# A nanobody interface with a Brevundimonas acetyltransferase

A phenylalanine on a helix, with two acidic residues close by, distinguishes this site on a GNAT family N-acetyltransferase from Brevundimonas. The starting nanobody meets that helix with CDR2, while its CDR3 and framework lie against the target's strands and loops.

Target sequence: MTIHTPRPPADDGDWTLLQSRIDRSFWQWDRRREPGAPVLSRFVILRPPERLDYDTFDEAEAMFEAMEE

Starting nanobody: QVQLQESGGGLVQPGGSLRLSCTASESFDSIPATGWYRQISGKERELVARIRISTGKTDYSDSVKGRFTITRDNTKNTVYLQMNSLKRGDTAVYYCNALAYGRGEFLSIWGQGTQVTVSS

All structures and outcomes here are computed, and none is measured in a laboratory. Numbering is sequential along each chain and follows no antibody scheme. Each variant is made from the working design, the best nanobody up to that point.

## The CDR2 arginines and the CDR3 backbone pairing

The first variant combines Arg50His, Leu99Pro and Ser108Pro. Binder Arg50 rests on target Phe57 and binder Leu99 on target Phe43, while binder Ser108 hydrogen-bonds to the target's Gln28 and Asp30 and pairs backbones with its Val39. With these replacements, the binder is predicted to grip the target far worse, and no reliable pose emerges. Proline lacks a backbone NH and could disrupt the pairing, but the individual effects are not separable.

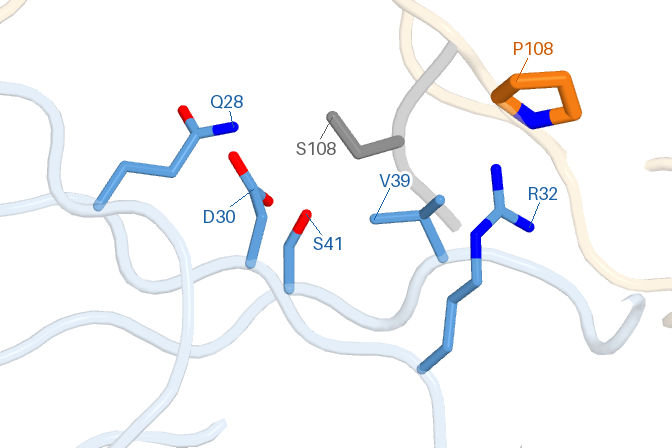
Ser108Pro overlaid on the earlier pose, with the old side chain gray, the new one orange, and target residues including Gln28, Asp30 and Val39 blue. Dashes in these pictures mark polar contacts in a single prediction; the text goes by what most predictions agree on, which may be fewer bonds.

Ser108Lys alone replaces the serine that bonds to target Gln28, Asp30 and Val39. One would expect this variant to bind far more weakly than the working design. Its placement is uncertain, but a long, charged side chain probably fits poorly where a small hydroxyl sat.

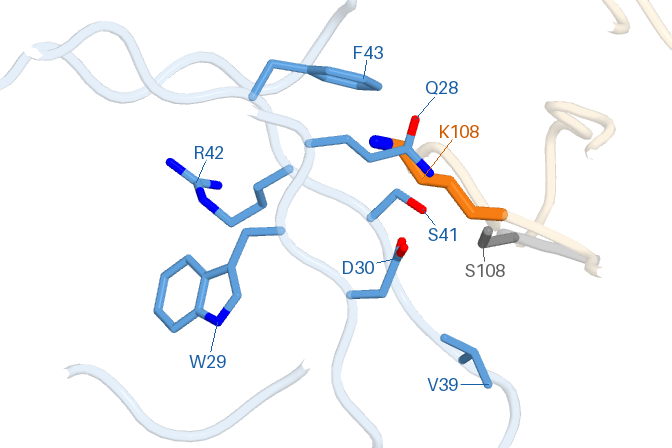
Ser108Lys overlaid on the earlier pose, near target Gln28, Asp30, Val39 and Ser41.

Arg50Lys keeps a positive charge at the position touching target Phe57. The computed outcome is a strongly destabilized complex, with no dependable pose. Charge alone appears insufficient, perhaps because lysine lacks the flat guanidinium group that lets arginine lie against an aromatic ring.

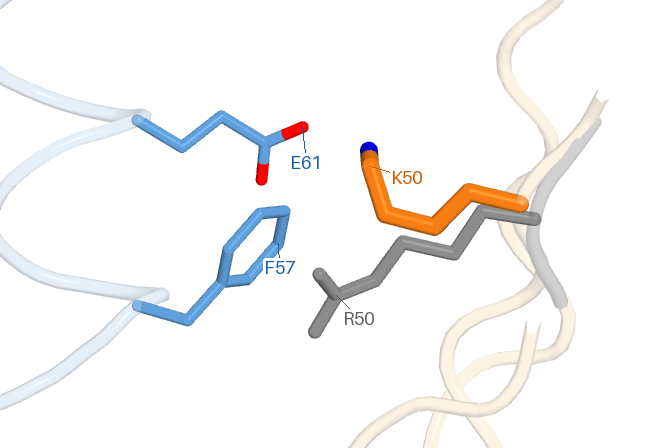
Arg50Lys beside target Phe57 and Glu61.

Arg50Trp puts an aromatic side chain at the same contact with target Phe57. For predicted binding, the replacement is detrimental. The pose is again unresolved, although the smaller loss than with lysine suggests that a flat surface partly substitutes for arginine.

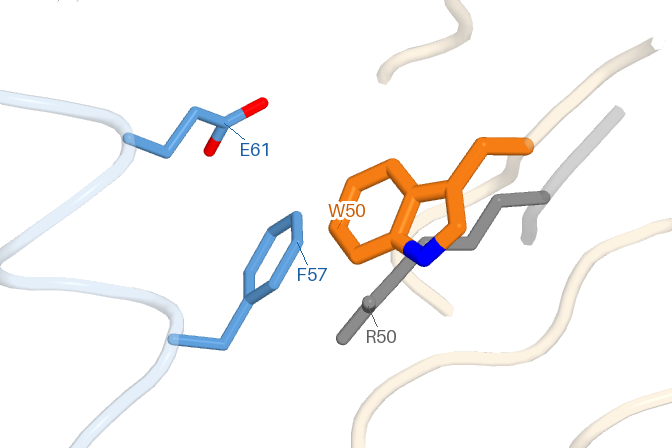
Arg50Trp beside target Phe57 and Glu61.

Leu99Phe, Phe106Tyr and Leu107Glu come together in CDR3. The two leucines touch target Phe43 and Leu40, respectively, and binder Phe106 pairs backbones with the target's Ser41 while lying against its Phe43, Asp55 and Thr56. This binder is modelled to grip the target worse. Its contacts cannot be assigned, but a charge beside nonpolar target Leu40 and extra bulk near target Phe43 are both plausible costs.

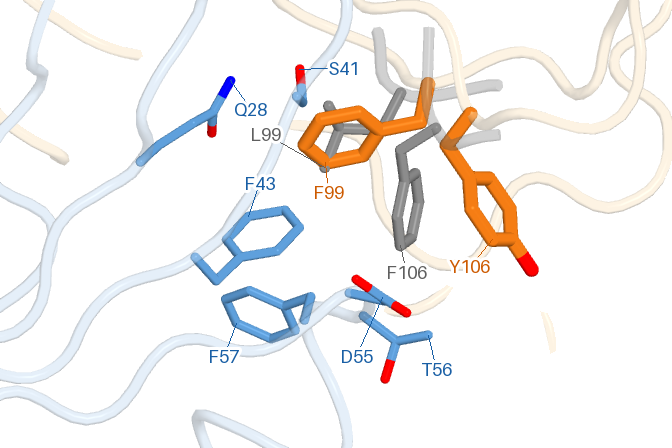
Phe106Tyr and Leu99Phe near target Ser41, Phe43, Asp55 and Thr56.

The next variant carries Arg52Leu, Asn97Thr and Tyr101Phe. Binder Arg52 touches target Phe57 and forms salt bridges with target Asp58 and Glu61; the binder's Asn97 only grazes target Gln28, and its Tyr101 has no consistent partner. Much weaker binding is expected, and no trustworthy pose results. Leucine cannot form those salt bridges, a likely cost that this variant does not isolate.

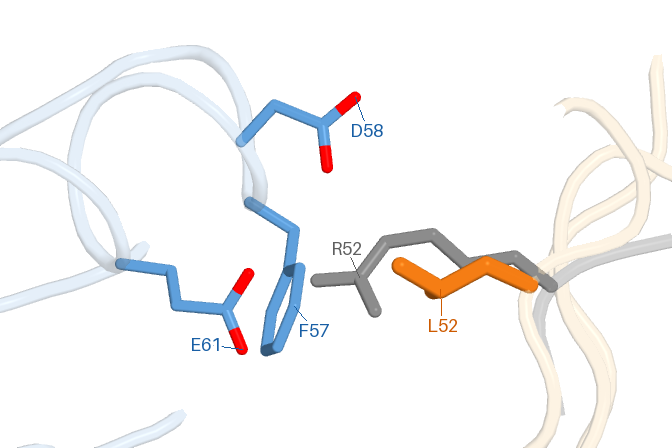
Arg52Leu overlaid on the earlier pose, near target Phe57, Asp58 and Glu61.

## CDR1 at the helix and CDR3 along the strand

Pro32His changes a CDR1 residue with no regular target contact in the starting nanobody, which is still the working design. The predicted outcome is a greatly stabilized complex, and this variant becomes the working design. Binder His32 only brushes target Phe57 and Asp58. Elsewhere, binder Leu107 reaches target Pro38, and binder Ser108 gains a backbone hydrogen bond to target Ser41 while losing its packing against target Val39. These modest changes do not readily explain so large a gain; removing proline may let CDR1 settle differently.

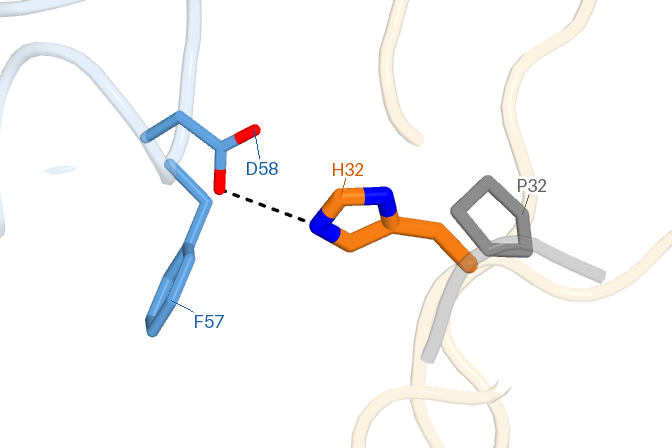
Pro32His beside target Phe57 and Asp58.

Leu99Val, Glu105Gln and Ser108Lys follow. Binder Leu99 touches target Phe43, binder Glu105 forms a salt bridge with the target's Arg33 and touches its Leu40, and binder Ser108 bonds to target Gln28, Val39 and Ser41. As far as modelled binding goes, the set is highly detrimental and leaves the pose undetermined. Ser108Lys was damaging alone and may account for the loss here.

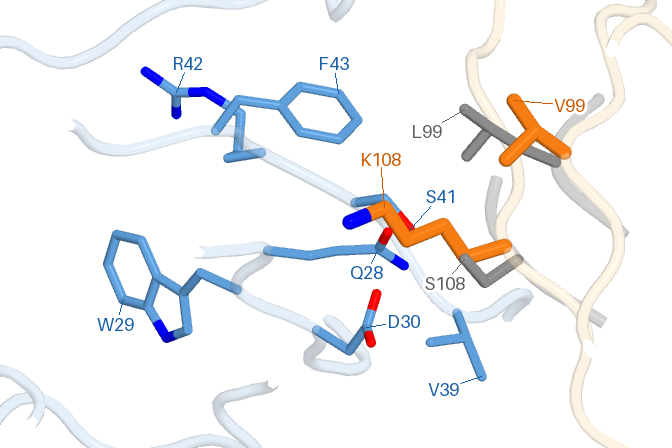
Ser108Lys and Leu99Val overlaid on the earlier pose, near target Gln28, Val39, Ser41 and Phe43.

Ala33Leu enlarges a CDR1 residue that makes no lasting target contact. With Ala33Leu, the binder is predicted to grip the target better, and the replacement is carried forward. The leucine lies against target Phe57, while binder Lys57 loses its salt bridge to target Glu61. Added nonpolar cover for the ring probably outweighs that loss.

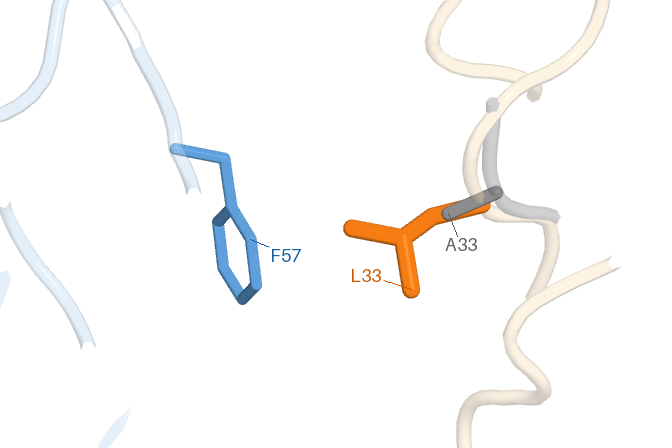
Ala33Leu beside target Phe57.

Ala100Gln and Gly102Ile, at positions without stable contacts, accompany Leu107Tyr, where the leucine touches target Pro38 and Leu40. One would expect this variant to bind more tightly, and all three replacements enter the working design. Binder Tyr107 keeps those contacts and adds target Val39, and binder Glu105 gains a salt bridge with target Arg42. The new glutamine and isoleucine find no consistent partners. Broader packing by the ring may help, though this variant alone cannot assign credit.

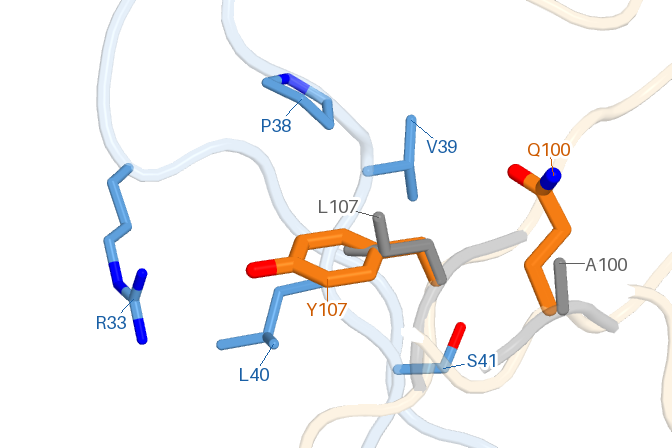
Leu107Tyr and Ala100Gln, with target Pro38, Val39 and Leu40.

## CDR3 positions 105 to 108 and the charged face of CDR2

Ser108Gly removes the hydroxyl that bonds to target Gln28 and Ser41. The computed outcome is a less stable complex. Glycine retains the backbone bonds to target Val39 and Ser41, so the loss probably reflects the missing side-chain bonds or added flexibility.

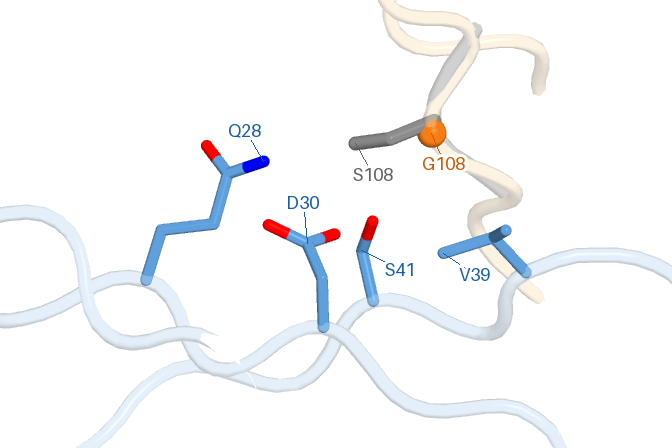
Ser108Gly near target Gln28, Asp30, Val39 and Ser41.

Another variant joins Asp59Phe, Glu105Ser and Phe106Tyr. Binder Asp59 sits near the like charge of target Glu61, binder Glu105 pairs with target Arg33 and Arg42, and binder Phe106 now lies against target Phe43, Thr56 and Phe57. For predicted binding, the combination is strongly detrimental. The new phenylalanine touches target Gln19 and the tyrosine preserves the old ring's contacts, but the serine merely skims target Leu40 and Arg42. Binder His32 loses a hydrogen bond it had acquired to target Asp58, and binder Arg52 loses its bridge to target Glu61. Lost charge pairing plausibly outweighs any relief of repulsion.

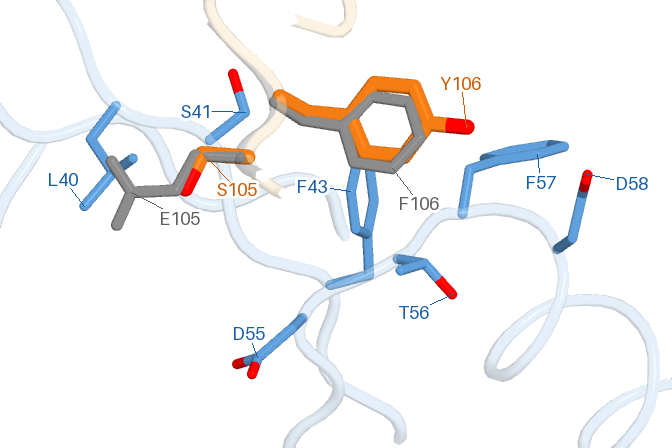
Phe106Tyr and Glu105Ser near target Leu40, Phe43, Thr56 and Phe57.

Tyr107Leu restores leucine where tyrosine spans target Pro38, Val39 and Leu40. With this reversal, the binder is modelled to grip the target worse. Leucine misses Val39 while keeping the other contacts. The comparison isolates a contribution from the tyrosine, probably through its wider surface.

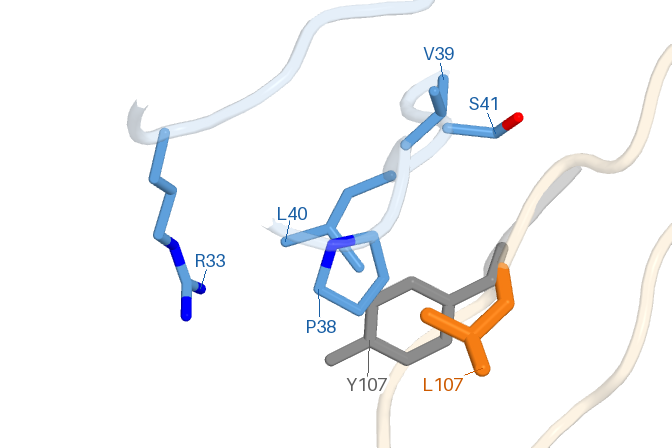
Tyr107Leu near target Pro38, Val39 and Leu40.

Arg52Phe, Phe106Tyr and Ser108Pro replace, respectively, the arginine bridging target Asp58 and Glu61, the ring on target Phe43, and the serine bonded to target Gln28, Val39 and Ser41. This variant is expected to bind more weakly than the working design. Binder Phe52 rests on target Phe57, the tyrosine keeps the ring's contacts, and binder Pro108 touches target Asp30, Val39 and Leu40 without hydrogen bonds. Binder Glu105 also releases target Arg33, and binder Tyr107 leaves target Val39. The new packing apparently does not repay the lost polar bonds.

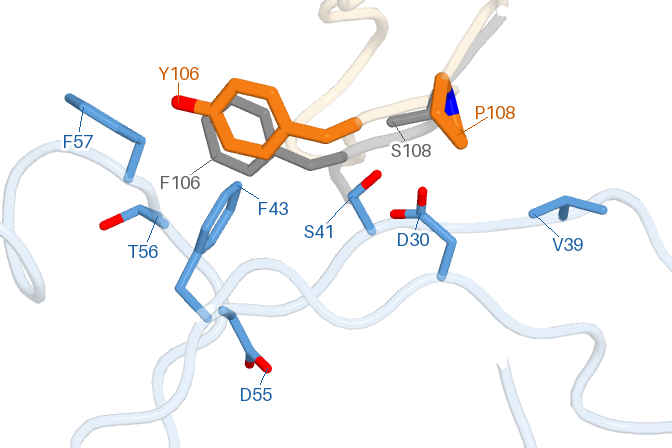
Phe106Tyr and Ser108Pro near target Asp30, Val39, Ser41 and Phe43.

Phe106Leu, Tyr107Phe and Ser108Thr alter the segment that pairs with target Val39 and Ser41 and covers target Leu40 and Phe43. The predicted outcome is a greatly destabilized complex. The leucine retains only target Phe43, the phenylalanine has no persistent contact, and the threonine touches target Val39 and bonds to target Ser41. The segment's backbone pairing disappears, binder Glu105 leaves target Arg33 and Leu40, and framework contacts shift. Together, these conservative replacements seem to unseat the segment.

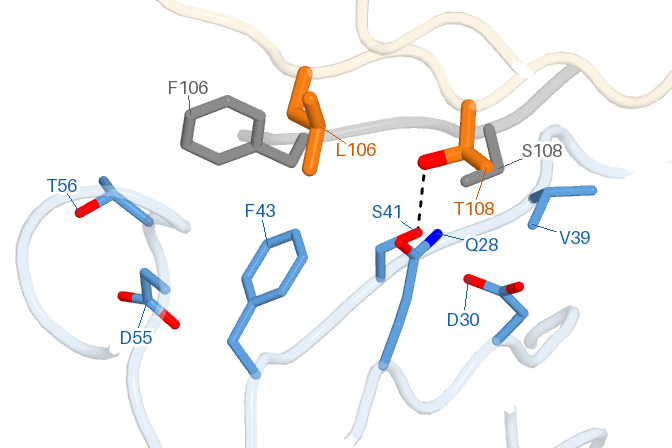
Phe106Leu and Ser108Thr near target Gln28, Val39, Ser41 and Phe43.

Phe106Trp enlarges the ring lying against target Phe43, Thr56 and Phe57. As far as computed binding goes, it is detrimental. Tryptophan keeps the old contacts and adds packing against target Ser41, and binder Lys43 reaches target Thr5, but binder His32 loses its bond to target Asp58. The larger ring may disturb the fit at the helix, although the contacts do not settle the cause.

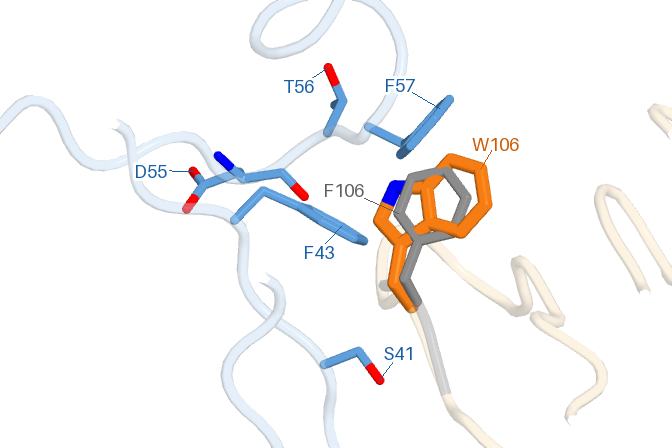
Phe106Trp near target Ser41, Phe43, Thr56 and Phe57.

## The whole interface

The best design carries Pro32His, Ala33Leu, Ala100Gln, Gly102Ile and Leu107Tyr. It is predicted to bind far better than the starting nanobody, with a confidently modelled interface.

Final nanobody: QVQLQESGGGLVQPGGSLRLSCTASESFDSIHLTGWYRQISGKERELVARIRISTGKTDYSDSVKGRFTITRDNTKNTVYLQMNSLKRGDTAVYYCNALQYIRGEFYSIWGQGTQVTVSS

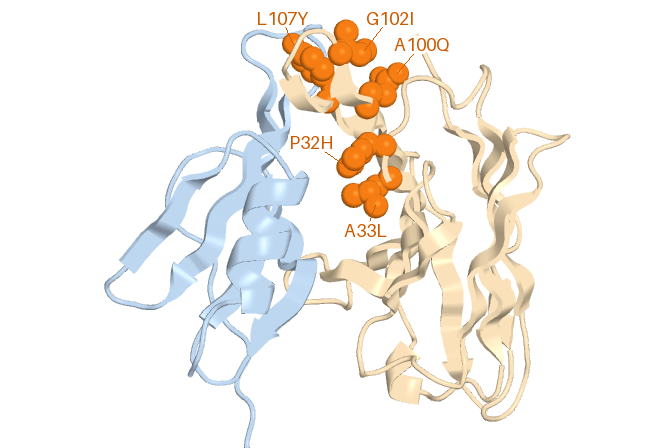
The final complex, with the target pale blue, the binder pale orange, and side chains that differ from the start as orange spheres.

At the target's helix, the predictions favor surrounding Phe57 and offering polar partners to Asp58 and Glu61. The binder does this with histidine at 32, leucine at 33, and arginines at 50 and 52.

Along the target's Pro38 to Phe43 stretch, they favor a paired CDR3 backbone bearing phenylalanine at 106, tyrosine at 107 and a small hydroxyl at 108. Binder Leu99 covers target Phe43 and binder Glu105 meets target Arg33 and Arg42, though neither is tested alone. The binder's framework residues Tyr37, Glu44, Arg45, Leu47 and Trp110 also contact the target but are never varied.

The predictions disfavor lysine or tryptophan at binder position 50, tryptophan at 106, a return to leucine at 107, and lysine or glycine at 108. They also weigh against combinations that break the CDR3 backbone pairing or give up the salt bridges of binder Arg52 and Glu105.